Designing a minibinder against ribosome-binding factor A

The site on ribosome-binding factor A from Bacillota posed a mixed chemical problem. Nonpolar side chains on its strands and a helix lay beside charged residues and exposed backbone, so a binder had to cover greasy surface while satisfying polar groups. All structures and binding outcomes here are computational predictions, computed rather than measured by experiment.

Target sequence: MKQKRVERLNSEFKREISSILAEEIKDPRLTAIVSIVNVNITNDLSYADIHVSMLGDEKSKKDSFTAIQNSAGYIRKLLGQRMMLRYIPQLRFKYNDYIEQGIRISKLIDEINKDSKPTE

Starting binder, a helical design of 63 residues: SLEEAREEEANFLAQLRTRMRRGGDKAFYRKIIADMLRFLRFKFPEAAASIERFRQAAARILQ

Folding the sequences together gives this model.
């Protein structure tokens, strides 16, 4: 499988899954705001690893991740219809706390700059 | 790309609207979005105008 083709599929999966999560998942447990950080489709097309980040309190994030995982079959079905692919990789959703960690780091940097001026 | 960034922004705002229609906590989301934008301004200072436009759009939803 050519690397350019897999990279294009990664981008298209990211776009389409983002749309499906925003518009097609009606599960009331989906209460956090969900962002797809990246999609990594394996070269044999067996799996798509979907790294998601969420904004919300801890309960909302837990509930939302459960809702997404429980909807994986439905999401896979809609992907097949939208992308006109005969075979869609099995979806593996992975929670990524990267944005929240970045916010925490940014707050620490702000605290340092208030207390002392950095030396160049 | 710019088109991808605009699509991601639109997707975020659409979700925010849906959460607020379903009784989402506006004060909580104002705070967490402010923290997120502080991070983005730190990480991408060259995108300050785009970040400010996003802030204004989110603020309208959270009014």
């Amino acid at each position: 499988m050519k690397q350019k083709r897999v990279e294009r599929l990664n981008s298209e999966f990211k776009r389409e899954i983002s749309s499906i999560l925003a518009e097609e998942i009606k599960d009331p447990r989906l209460t956090a705001i969900v962002s797809i950080v990246n999609v990594n489709i394996t070269n044999d097309l067996s799996y798509a690893d979907i790294h998601v980040s969420m904004l919300g309190d801890e309960k909302s994030k837990k509930d939302s991740f459960t809702a997404i995982q429980n909807s994986a079959g439905y999401i896979r079905k809609l992907l097949g219809q939208r992308m006109m692919l005969r075979y869609i990789p099995q979806l593996r959703f992975k929670y990524n706390d990267y944005i929240e960690q970045g916010i925490r780091i940014s707050k620490l940097i702000d605290e340092i700059n208030k207390d002392s001026k950095p030396t160049e | 790309s710019l088109e991808e960034a605009r699509e991601e922004e639109a997707n975020f705002l659409a979700q925010l609207r849906t959460r607020m229609r379903r009784g989402g906590d506006k004060a909580f989301y104002r705070k967490i979005i402010a923290d997120m934008l502080r991070f983005l301004r730190f990480k991408f200072p060259e995108a300050a105008a785009s970040i400010e436009r996003f802030r204004q759009a989110a603020a309208r939803i959270l009014q």

Target residues are marked as such below, and all others belong to the binder. The starting design served as the first lead.

The first variant, N11R with L16P, scored far below the starting design. In helix 1, N11 had hydrogen-bonded to the backbone of target S18, and L16 had rested against target I33. The variant could not be placed reliably. Proline may have disrupted the helix, though its effect was not separated from the arginine's.

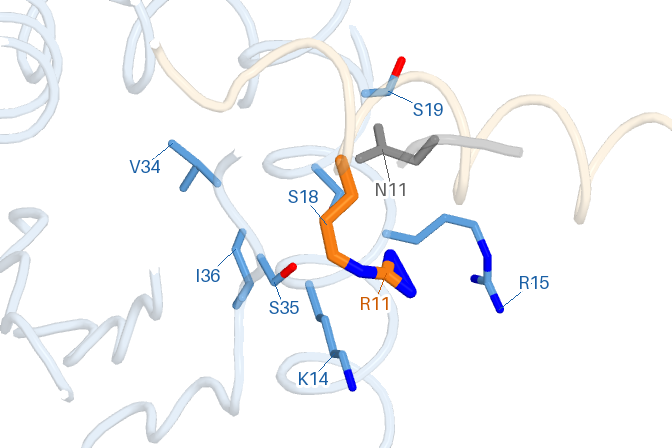
N11R is laid onto the earlier pose near target S18 and V34, with the old side chain gray, the new one orange and target residues blue. The close-ups each come from a single predicted structure, whose polar contacts are dashed; the text follows the consensus of the predictions, so the two can differ.

N11E with F39I was strongly disfavored by the calculation. F39, in helix 2, had covered target G102, I103 and S106, and no dependable complex emerged after the change. The shorter isoleucine may have covered that surface poorly, while glutamate lacked asparagine's side-chain hydrogen-bond donor.

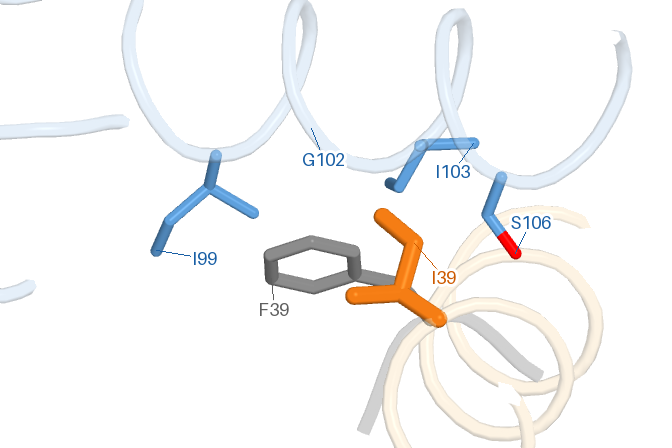
F39I is overlaid on the earlier pose beside target I99, G102, I103 and S106.

Pairing E7D with Q15A was computed to be highly unfavorable. E7 had only grazed target R15, but Q15 had lain against target A22 and I33 and bonded to the backbone of target V34. The new pose was uncertain, and losing the glutamine's reach seemed the likelier cause.

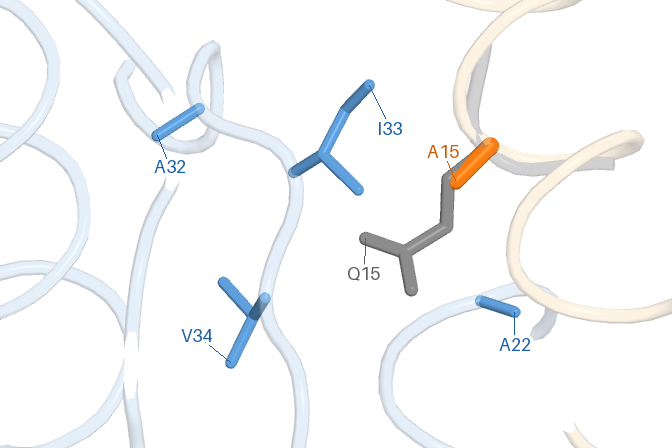
Q15A is overlaid on the earlier pose among target A22, I33 and V34.

Q15Y with D35T scored far below the current lead. D35 had touched target I103 and formed a salt bridge with target K107, which neutral threonine could not reproduce. Tyrosine may also have been too bulky for position 15, but there was no trustworthy pose to check.

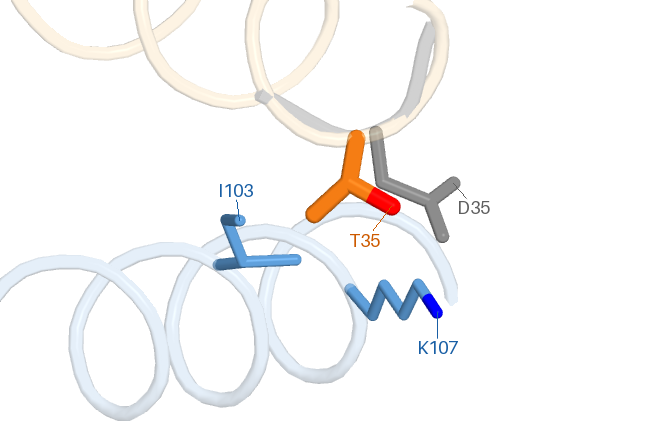
D35T is overlaid on the earlier pose next to target I103 and K107.

R19N with D35E was heavily disfavored by the calculation. R19 had stretched along a target loop, bonding to the backbone of target T31 and A32. Asparagine was plausibly too short to do so, although the variant's placement remained unresolved.

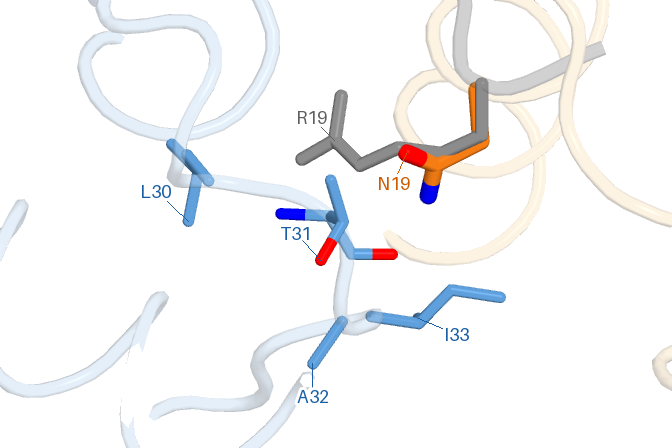
R19N is shown with target L30, T31, A32 and I33.

L2E with I32L scored above the starting design and became the current lead. Position 2 made no lasting target contact in either form, while position 32 met target L55 in both. Leucine's different branching may have fitted better, but the contacts did not explain the gain.

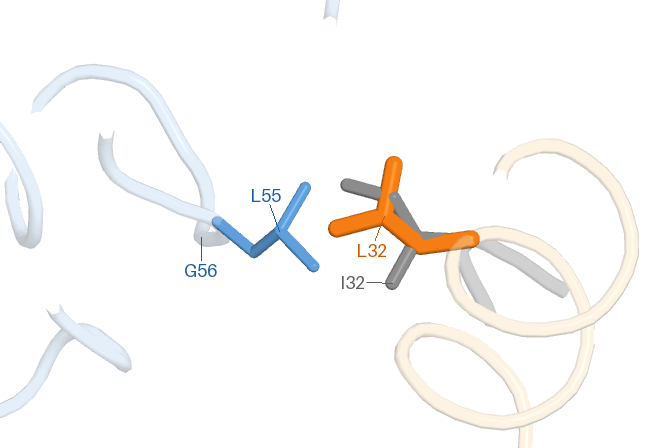
I32L is shown beside target L55 and G56.

M36W with P45L was computed to be highly favorable, and both substitutions were carried forward. Tryptophan lay against target L55, as methionine had in the lead, and loop position 45 gave up a faint contact with target E120. Elsewhere, T18 and R22 gained hydrogen bonds to the backbone of target A22 and I25, respectively, while E8 lost its salt bridge to target K14. The benefit may have come from this resettling of helix 1.

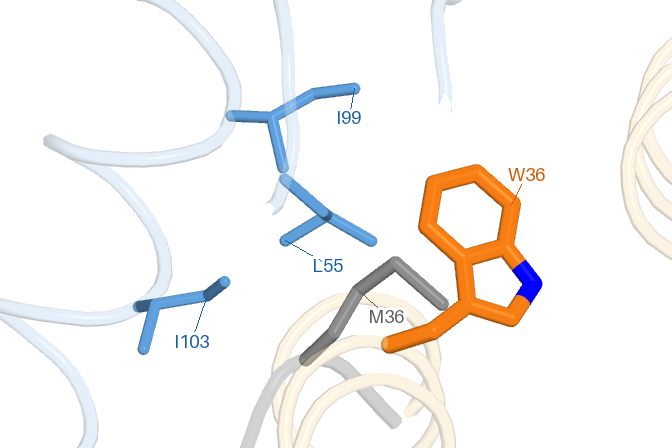
M36W is shown with target L55, I99 and I103.

F28N with F39W scored below the current lead. F28 had touched target S60, whereas asparagine found no steady partner. W39 kept the contacts that phenylalanine by then made with target Y98, I99 and G102, so losing the ring at 28 was the more visible cost.

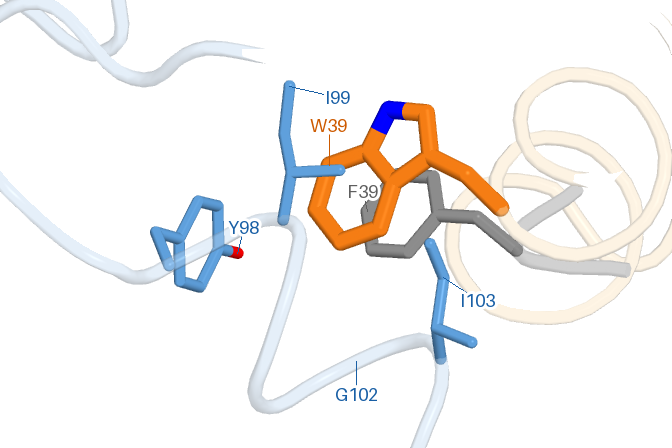
F39W is shown against target Y98, I99, G102 and I103.

A14K with F28Y was disfavored by the calculation. K14 reached target E23, which alanine had only brushed, and Y28 hydrogen-bonded to target S60 and the backbone of target D57. These added contacts did not account for the decline, though stripping water from polar groups can cost more than new bonds repay.

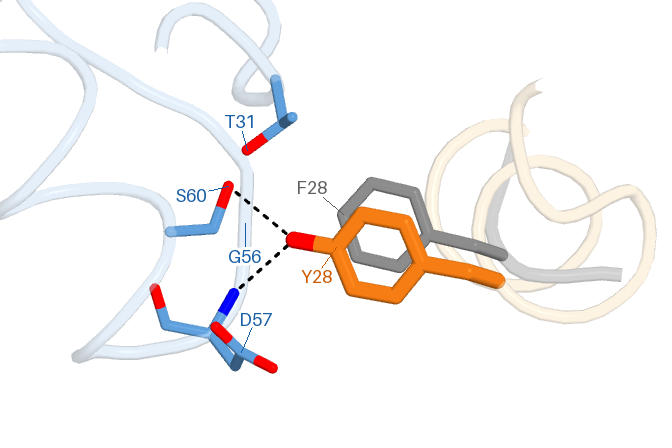
F28Y is shown near target G56, D57 and S60.

Combining R19Y and F39Q was computed to be unfavorable. Tyrosine spread along target L30 through I33 and kept arginine's backbone bond to target A32, but not the one to target L30. Q39 let go of the target helix, and the binder shifted. A polar amide probably suited that largely nonpolar patch poorly.

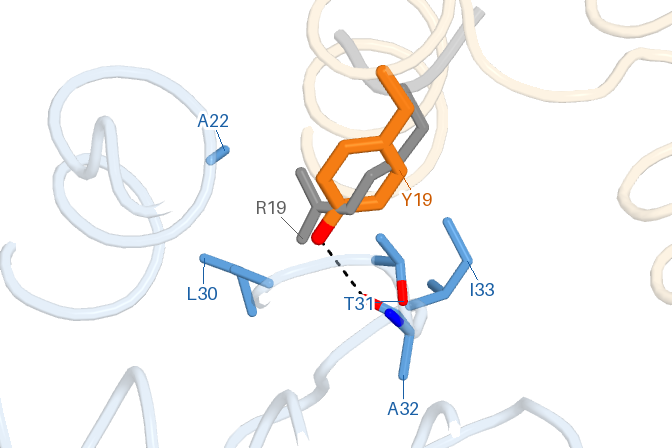
R19Y is shown with target A22 and L30 through I33.

R19W with L32Y scored far below the current lead. Tryptophan touched only target T31 and made neither of arginine's backbone bonds. Y32 retained contact with target L55 and G56 and added a bond to the backbone of target D57. The loss suggested that the loop's carbonyls preferred a long, flexible donor at 19, although tyrosine's bulk may have contributed.

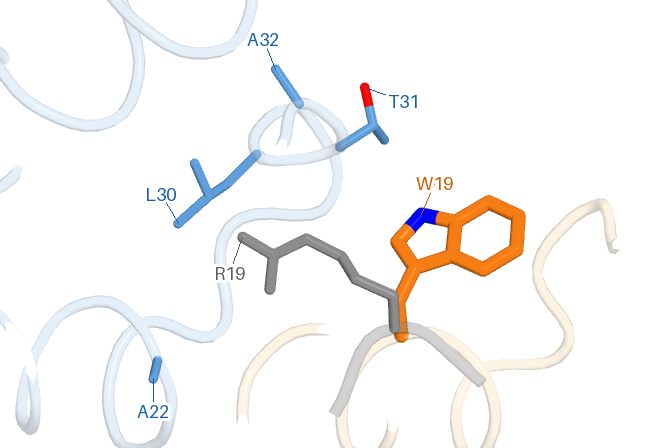
R19W is shown beside target L30, T31 and A32.

Q15E with W36F scored about level with the current lead and was not adopted. Glutamate preserved glutamine's contacts with target A22, I33 and V34, including the backbone bond, and phenylalanine still met target L55. Length and shape therefore seemed to matter more than neutrality at position 15.

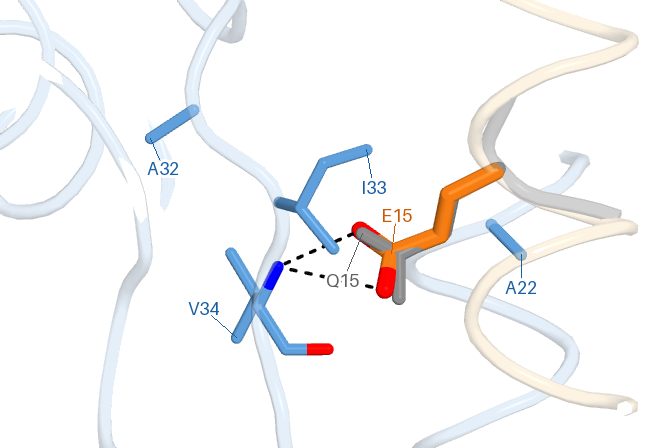
Q15E is shown among target A22, I33 and V34.

W36M with A48P was favored by the calculation and became the current lead. The restored methionine touched target L55 just as tryptophan had, and position 48, in helix 3, stayed clear of the target. The contacts left the improvement unexplained, but a ring at 36 appeared dispensable.

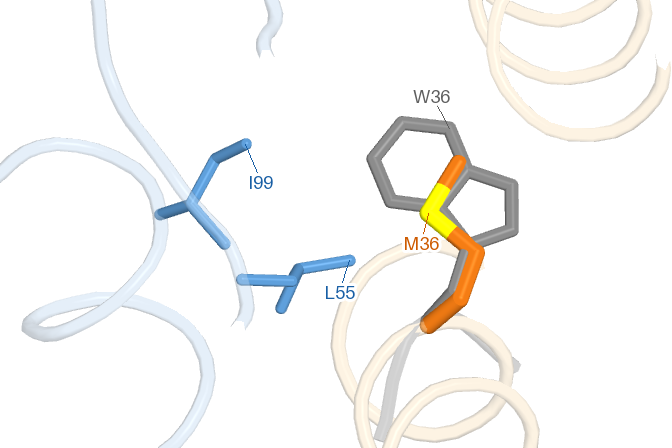
W36M is shown with target L55 and I99.

F12L with K43L scored below that lead. F12 had spanned target I33 and L55, whereas leucine scarcely reached the former. L43 gave up lysine's hydrogen bond and close contact with target Y98. Either loss could have mattered.

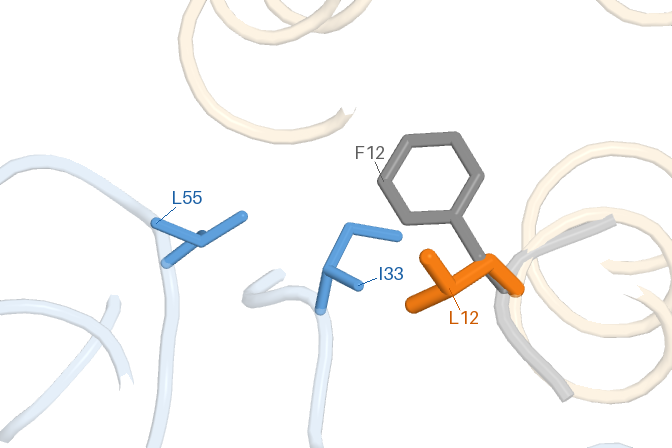
F12L is shown facing target I33 and L55.

For F12Y with R22M, the calculation found essentially no difference, and the lead was retained. Tyrosine held target I33 but lost target L55. Methionine dropped arginine's bond to the backbone of target I25 and lay against target K26 and P28. Removing a positive charge beside target K26 may have offset the losses.

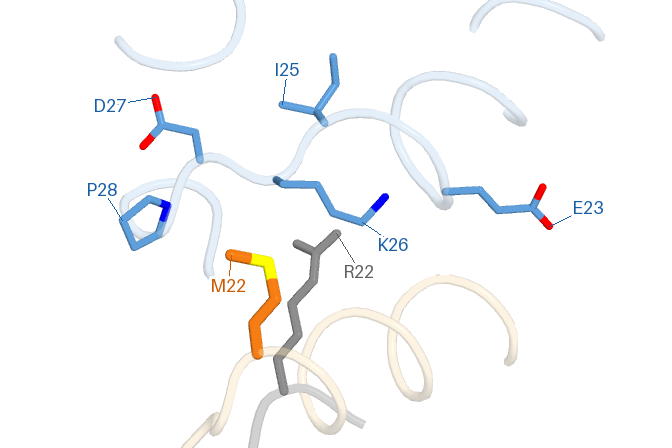
R22M is shown near target I25, K26 and P28.

D35Y with R38Y was computed to be unfavorable. D35 by then touched only target I103, and tyrosine added target L55. Y38 kept arginine's contacts with target I103, S106 and K107 but lost its salt bridge to target D110, a plausible source of the penalty.

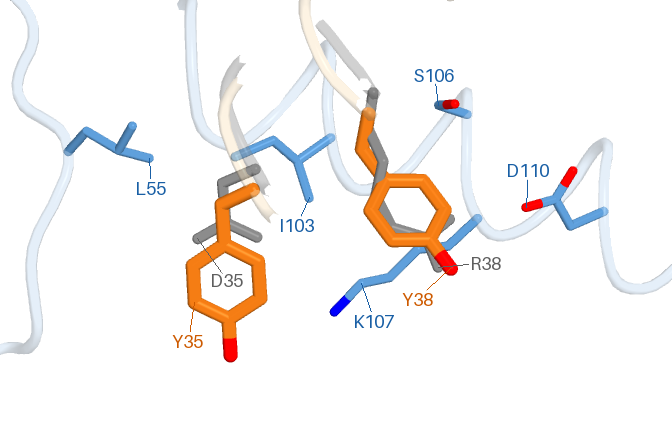
R38Y and D35Y are shown with target L55, I103, S106, K107 and D110.

L16I with R38H scored below the current lead. Position 16 skimmed target I33 before and after. Histidine hydrogen-bonded to target S106 but, like tyrosine, made no salt bridge to target D110, which again suggested a preference for a long cation at 38.

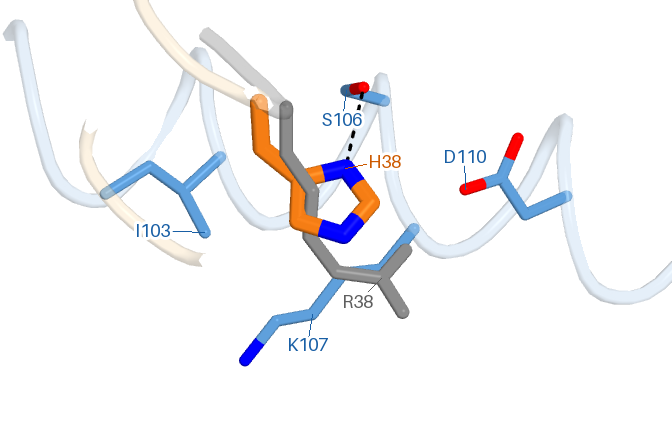
R38H is shown against target I103, S106, K107 and D110.

D35K with L45P was favored by the calculation, and both substitutions were kept. Lysine touched target L55 as well as target I103, while the restored proline had no steady target contact. Lysine's flexible hydrocarbon stem may have bridged the two nonpolar residues, but tyrosine had reached both too, and an effect of the loop could not be excluded.

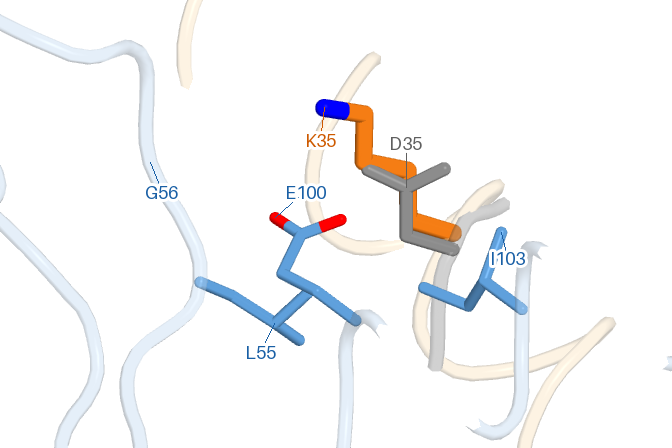
D35K is shown with target L55, G56, E100 and I103.

That variant was the best overall, scoring far above the start with a confidently predicted interface. It differed from the start by L2E, I32L, D35K and A48P, since M36W and P45L had both been reversed. Every variant carried two substitutions, so no single one earned the credit.

Final sequence: SEEEAREEEANFLAQLRTRMRRGGDKAFYRKLIAKMLRFLRFKFPEAPASIERFRQAAARILQ

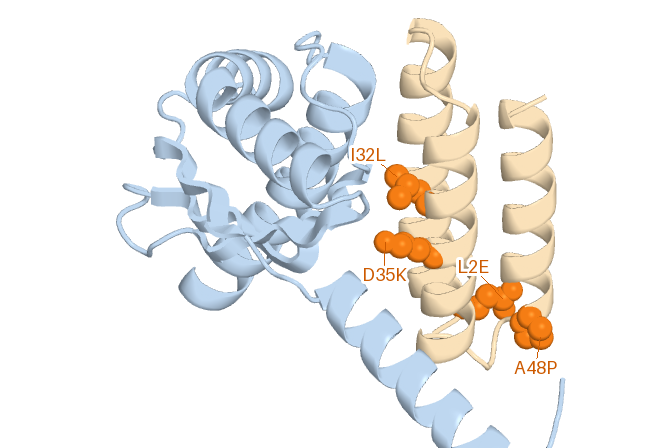
The whole final complex is shown with the target pale blue, the binder pale orange and side chains that differ from the start as orange spheres.

The predictions favored a binder whose first helix engaged the target's backbone, with glutamine or the similarly shaped glutamate at 15 for target V34 and arginine at 19 for the loop around target L30. They favored a nonpolar center over target I33, L55 and G56, built from an aromatic ring at 12, phenylalanine at 28 and leucine at 32, while position 36 accepted methionine or an aromatic. Along the target helix, the preferred set was lysine at 35, arginine at 38 opposite target D110, phenylalanine at 39 and lysine at 43 by target Y98. As far as paired substitutions could show, the changes to avoid were proline within helix 1, a tiny or bulky residue at 15, polar replacements at 28 or 39, and any exchange of the arginine at 19 or 38 for a ring or a shorter side chain.